# Fitting a minibinder to a Legionella mobilisation domain

How can a small protein cover a long, oily surface while accommodating the charged and polar groups along its edges? The target, a bacterial mobilisation domain-containing protein from Legionella, poses this problem with a largely helical site. Structures and binding outcomes here all come from computation, and none has been measured.

Target sequence: MIKTKSMRIRLTEEEWSGADSASISLFGRPNKSRLMRKLLRDYIGMGPDLTDEEMTAFREAIRQLTGMARNLNQITARMNSDNKQNSPLSPEYIKRLSSLVREVNEQLKGYVSHTVNRYQEVVNHGKRS

Starting binder: MTEEEVDKMFDTVEKATLEELEKLEKAYDEAVKKSGKPNKLMKRLIKLLFEIMKEGGESEEKKLAVKIIKTLMFTVMMMELFA

The 83-residue minibinder meets the target through helices 3 and 4. Each variant is built from and compared with the current lead, the best design so far, initially the starting binder. Mutations are always in the binder.

## 1. Leu45Tyr, Leu48Gln, Leu64Met and Ala83Phe

Problem: Leu45 touches target Leu100, and Leu48 touches target Tyr93, Arg96, Leu97 and Leu100. Leu64 meets target Ile75, while Ala83 grazes target Tyr111. What follows from these four mutations?

Solution: A large predicted loss. The variant cannot be placed reliably on the target. Polar groups may disrupt the hydrophobic face of helix 3, but no single mutation can be blamed.

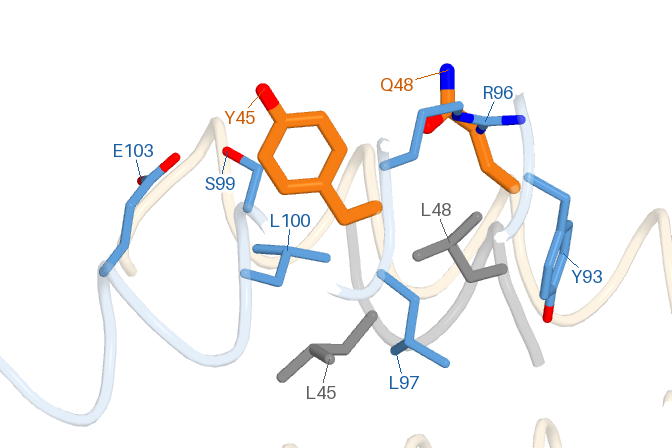
Leu48Gln and Leu45Tyr are overlaid on the earlier pose near target Tyr93, Leu97 and Leu100, with old side chains gray, new ones orange and target residues blue. The close-ups each come from a single predicted structure, whose polar contacts are dashed; only those that persist from model to model count as bonds in the text.

## 2. Glu61Gly and Ile69Val

Problem: On helix 4, Glu61 forms a salt bridge with target Arg78 and touches target Leu89. Ile69 rests on target Leu97. How do glycine and valine fare?

Solution: The calculation strongly disfavors them, and the binding mode becomes uncertain. Glycine removes a charge and may loosen the helix, while valine shortens a hydrophobic side chain. Either could matter.

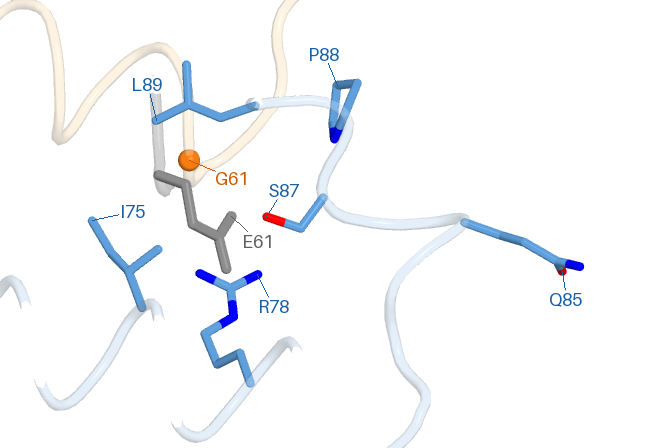
Glu61Gly is shown with target Ile75, Arg78 and Leu89.

## 3. Ile69Tyr

Problem: What happens when Ile69, which lies against target Leu97, becomes tyrosine?

Solution: The result is a predicted loss, with no dependable placement. A bulky, polar-tipped ring probably fits this spot less well than isoleucine.

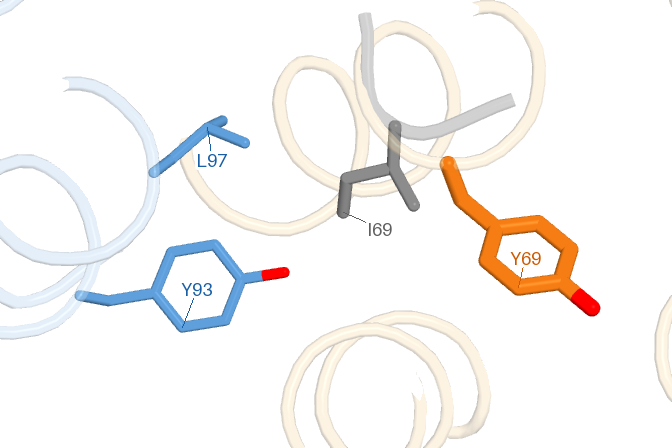
Ile69Tyr is overlaid on the earlier pose beside target Tyr93 and Leu97.

## 4. Glu3Leu

Problem: Glu3, on helix 1, makes no consistent target contact. Does leucine make a difference?

Solution: Predicted binding is essentially unchanged, so the mutation is not kept. Leu3 reaches target Thr56, and binder Thr71 and Met78 pick up target Leu65 and Ala57, respectively. Added contacts evidently need not improve a design.

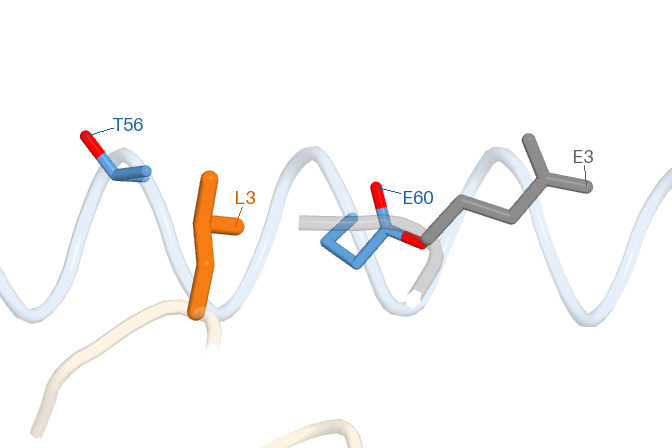
Glu3Leu appears near target Thr56 and Glu60, with the old binder overlaid on the new pose.

## 5. Arg44Asn and Glu61His

Problem: Arg44, on helix 3, touches target Leu100 and pairs with target Glu103, while Glu61 pairs with target Arg78. What do asparagine and histidine do here?

Solution: They bring a large predicted loss and leave the complex poorly defined. Removing both charged partners is a plausible cause, though their effects are not separated.

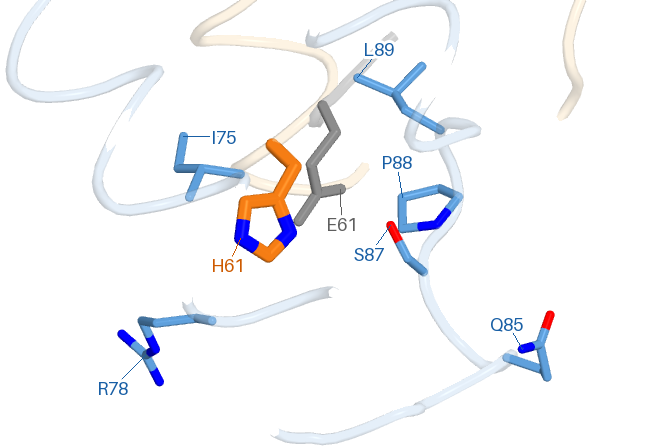
Glu61His is drawn beside target Ile75, Arg78 and Leu89.

## 6. Leu48Tyr and Ala83Arg

Problem: Leu48 sits among target Tyr93, Arg96, Leu97 and Leu100, and terminal Ala83 brushes target Tyr111. What is the effect of enlarging both?

Solution: This variant is heavily disfavored by the calculation, and no trustworthy arrangement emerges. Crowding at position 48 or the new terminal charge could be responsible.

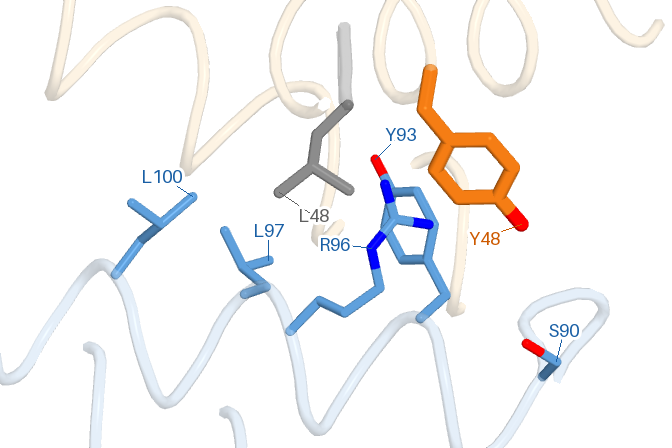
Leu48Tyr is superimposed on the earlier pose near target Ser90, Tyr93, Arg96 and Leu97.

## 7. Ser59Arg and Met79His

Problem: Loop residue Ser59 touches target Pro88. Binder Met79, on helix 4, meets target Gln107, Leu108 and Tyr111. How do arginine and histidine compare?

Solution: The predicted loss is large, with the binder's position unresolved. Histidine may be a poor substitute for flexible, nonpolar methionine, although the arginine could also contribute.

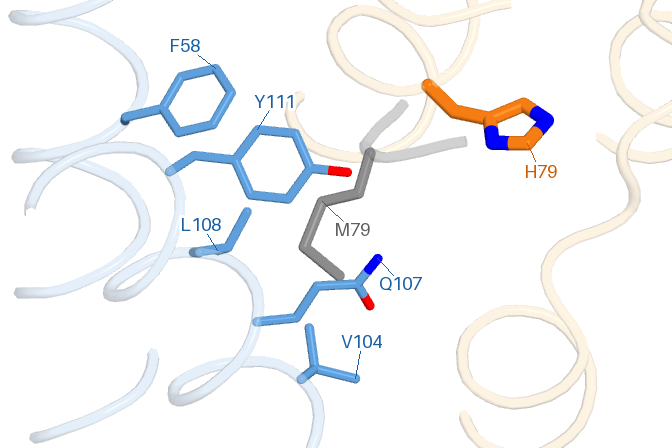
Met79His is shown among target Phe58, Gln107, Leu108 and Tyr111.

## 8. Leu48Tyr

Problem: Besides its packing contacts, Leu48 has a backbone hydrogen bond to target Tyr93. What does tyrosine do without Ala83Arg?

Solution: It too is strongly disfavored by the calculation. No reliable complex results, suggesting that the ring is too bulky for this space. Leu48Tyr alone could therefore account for variant 6.

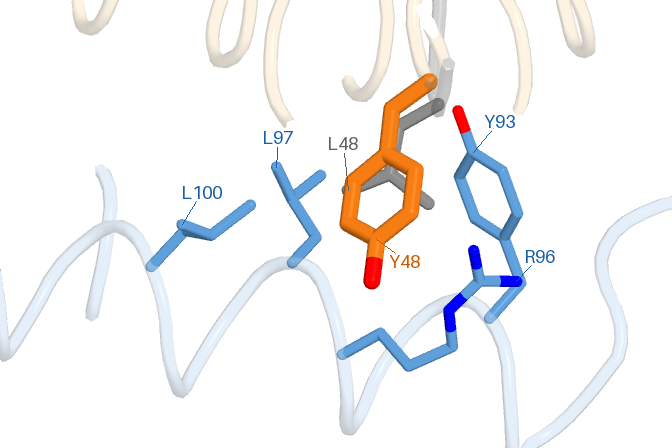
Leu48Tyr is overlaid on the earlier pose among target Tyr93, Arg96, Leu97 and Leu100.

## 9. Glu61Ile

Problem: Glu61 contacts both charged Arg78 and nonpolar Leu89 on the target. What if it becomes isoleucine?

Solution: A large predicted loss follows, without a settled binding mode. This isolated mutation suggests that an acid suits the neighborhood of target Arg78 better than a branched hydrocarbon.

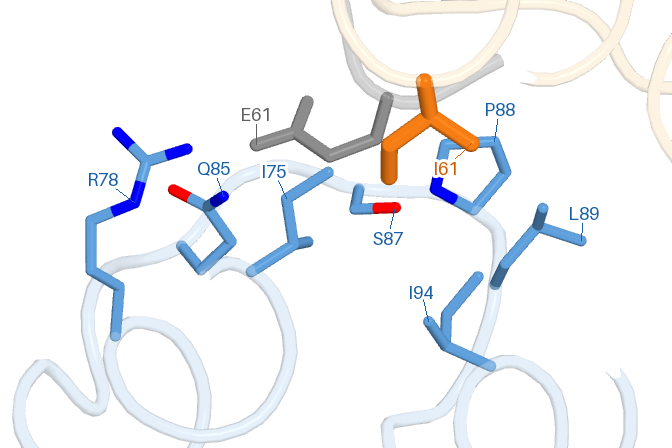
Glu61Ile appears with target Ile75, Arg78, Leu89 and Ile94.

## 10. Met77Ile and Phe82Ala

Problem: On helix 4, Met77 has no regular target partner, while Phe82 touches target Leu50, Glu54 and Phe58. How does the isoleucine and alanine pair fare?

Solution: It is favored by the calculation, and both mutations enter the current lead. Ile77 stays out of steady contact, and Ala82 keeps only target Phe58. The contacts do not explain the gain, and neither mutation can be credited alone.

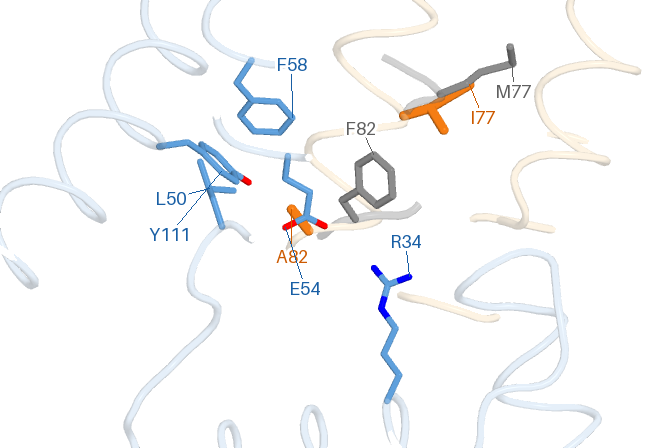
Phe82Ala and Met77Ile are shown with target Leu50, Glu54 and Phe58.

## 11. Leu64Lys

Problem: Leu64, on helix 4, leans against target Ile75. What does lysine do in its place?

Solution: It produces a predicted loss. Lys64 finds no lasting partner, and binder Leu48 loses its backbone hydrogen bond to target Tyr93, although binder Glu51 and Glu55 now touch that ring. Giving up target contact at position 64 is a likely cost.

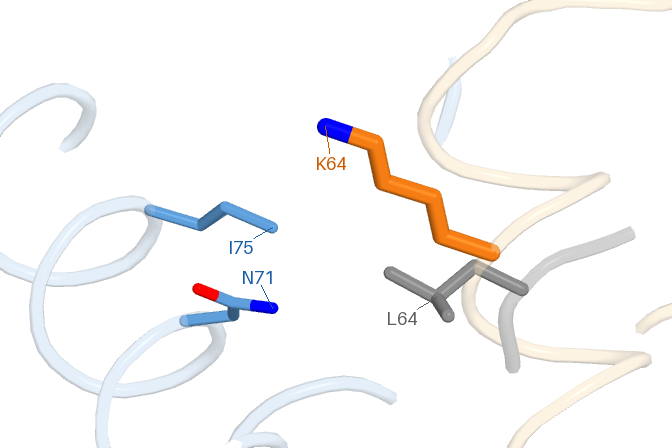
Leu64Lys is drawn near target Asn71 and Ile75.

## 12. Leu48Ile, Glu61Ser, Met79Gln and Ala82Phe

Problem: Leu48 occupies the patch around target Leu97, and Glu61 touches target Leu89. Binder Met79 contacts target Phe58, Gln107, Leu108 and Tyr111, and Ala82 also meets target Phe58. What results from three substitutions plus the return of Phe82?

Solution: The calculation sharply disfavors the combination and cannot position it with confidence. Altered branching, a missing acid, added polarity or restored bulk could each contribute.

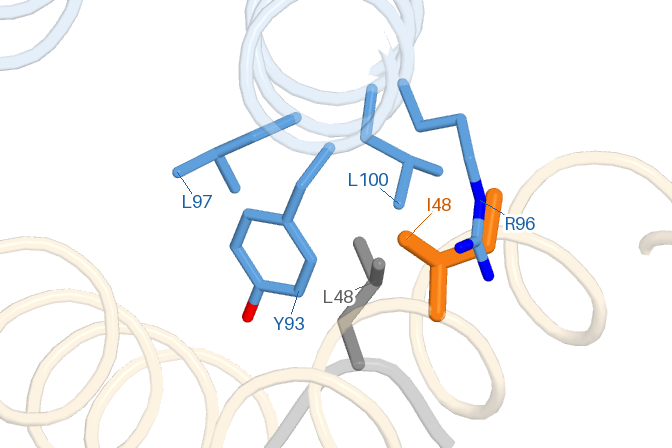
Leu48Ile is superimposed on the earlier pose among target Tyr93, Arg96, Leu97 and Leu100.

## 13. Leu64Tyr

Problem: Leu64 still contacts target Ile75. How does tyrosine compare?

Solution: A predicted gain makes this variant the current lead. Tyr64 lies against target Asn71 and hydrogen-bonds to it. Tyrosine probably suits this position because it offers both a packing surface and a partner for the amide.

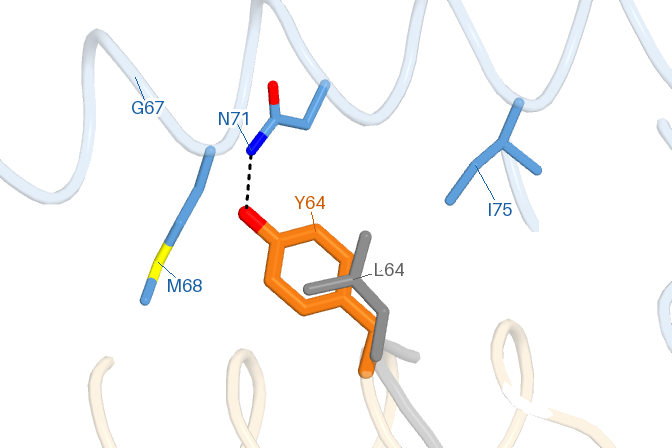
Leu64Tyr appears beside target Met68, Asn71 and Ile75, with the old binder overlaid on the new pose.

## 14. Lys43Tyr, Ile68Thr, Leu72Ala and Phe74Lys

Problem: Binder Ile68 touches target Met68, Leu72 and Leu97, while binder Leu72 touches target Leu65, Leu100, Val101 and Val104. Lys43 and Phe74 lack steady target contacts. What happens when all four change?

Solution: The calculation favors the set, and all four join the current lead. Thr68 retains target Met68 and Leu97, Ala72 only grazes target Leu65, and Tyr43 and Lys74 have no consistent partners.

Elsewhere, binder Leu41 reaches target Gln107, and target Tyr93 gains a contact with binder Glu51 and a hydrogen bond with binder Glu55. Binder Leu48 loses target Leu100 and its backbone bond to Tyr93, and binder Glu61 leaves target Leu89. Smaller side chains may let the helices resettle, but the individual effects are unknown.

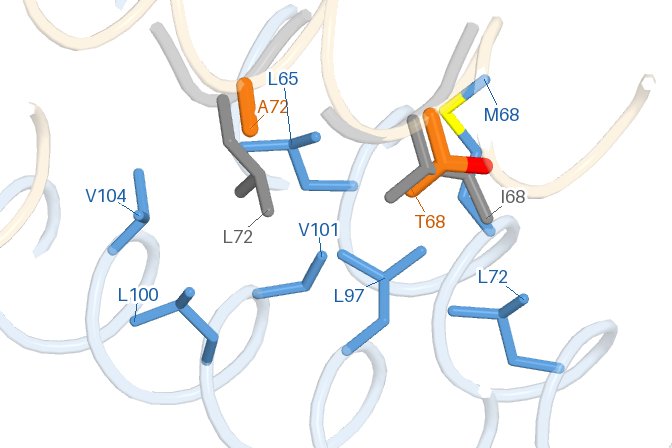
Ile68Thr and Leu72Ala are shown with target Leu65, Met68, Leu97 and Val104.

## 15. Thr75Ala and Leu81Ala

Problem: On helix 4, Thr75 touches target Leu65, Val104 and Leu108, whereas Leu81 has no stable target contact. What do two alanines change?

Solution: The calculation is roughly indifferent, and the current lead stands. Ala75 keeps only target Leu108, while binder Thr71 picks up target Leu65, possibly compensating.

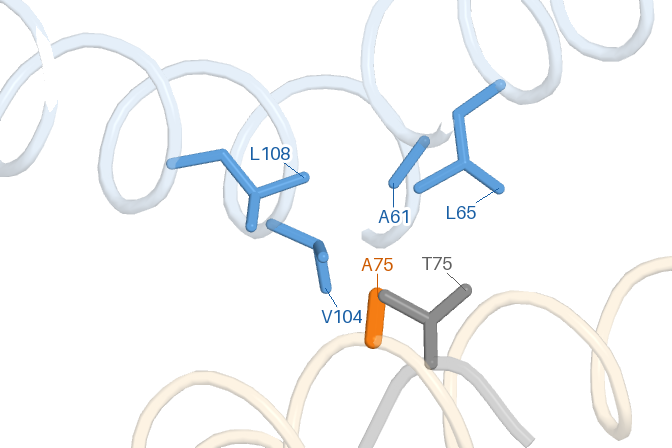
Thr75Ala is drawn with target Leu65, Val104 and Leu108.

## 16. Glu61Asp

Problem: Glu61 now rests against target Ile75 and Met79. What is the effect of a shorter acid?

Solution: Predicted binding stays about level, so glutamate remains. Asp61 preserves both contacts and adds a salt bridge to target Arg78. Keeping an acid here may matter more than forming that particular bridge.

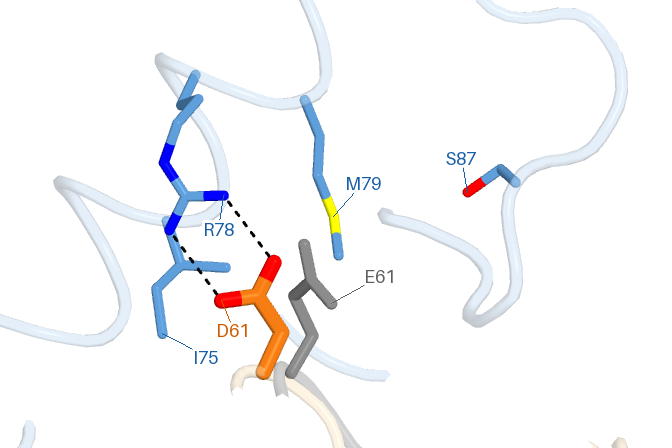
Glu61Asp is shown beside target Ile75, Arg78 and Met79.

## The resulting design

Variant 14 is the best overall, a large predicted gain over the start, with a confidently modelled interface. It carries Lys43Tyr, Leu64Tyr, Ile68Thr, Leu72Ala, Phe74Lys, Met77Ile and Phe82Ala.

Final binder: MTEEEVDKMFDTVEKATLEELEKLEKAYDEAVKKSGKPNKLMYRLIKLLFEIMKEGGESEEKKYAVKTIKTAMKTVIMMELAA

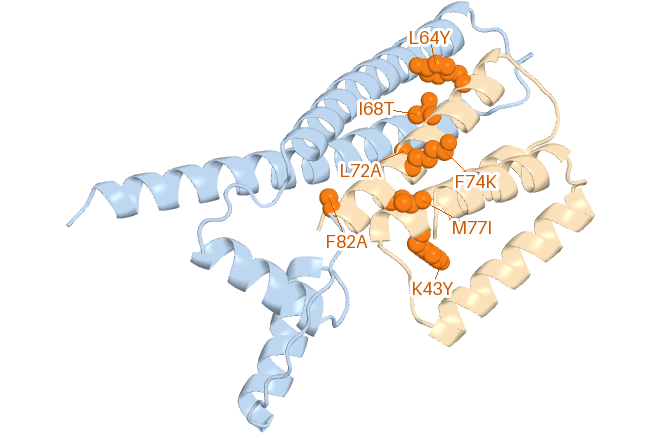
The final complex shows the target in pale blue and the binder in pale orange, with side chains that differ from the start as orange spheres.

## What this target wants from a binder

The predictions favor aliphatic side chains at binder positions 48 and 69, against target Leu97. They also favor an acid of either length at 61, and tyrosine at 64 to pair with target Asn71.

The modelled interface further rests on binder Leu41, Leu45, Ile52, Val76, Met78 and Met79. Binder Arg44 and Glu51 form salt bridges with target Glu103 and Arg96, respectively, and binder Glu55 hydrogen-bonds to target Tyr93. None of these is tested alone. Smaller residues at binder positions 68, 72 and 82 are favored, though only as parts of combinations.

The predictions argue against tyrosine at 48 or 69, isoleucine at 61 and lysine at 64. Less directly, they caution against polar replacements for binder Met79 and any removal of the acid at 61. Overall, they favor matching each side chain's size and chemistry to its surroundings over simply adding contacts.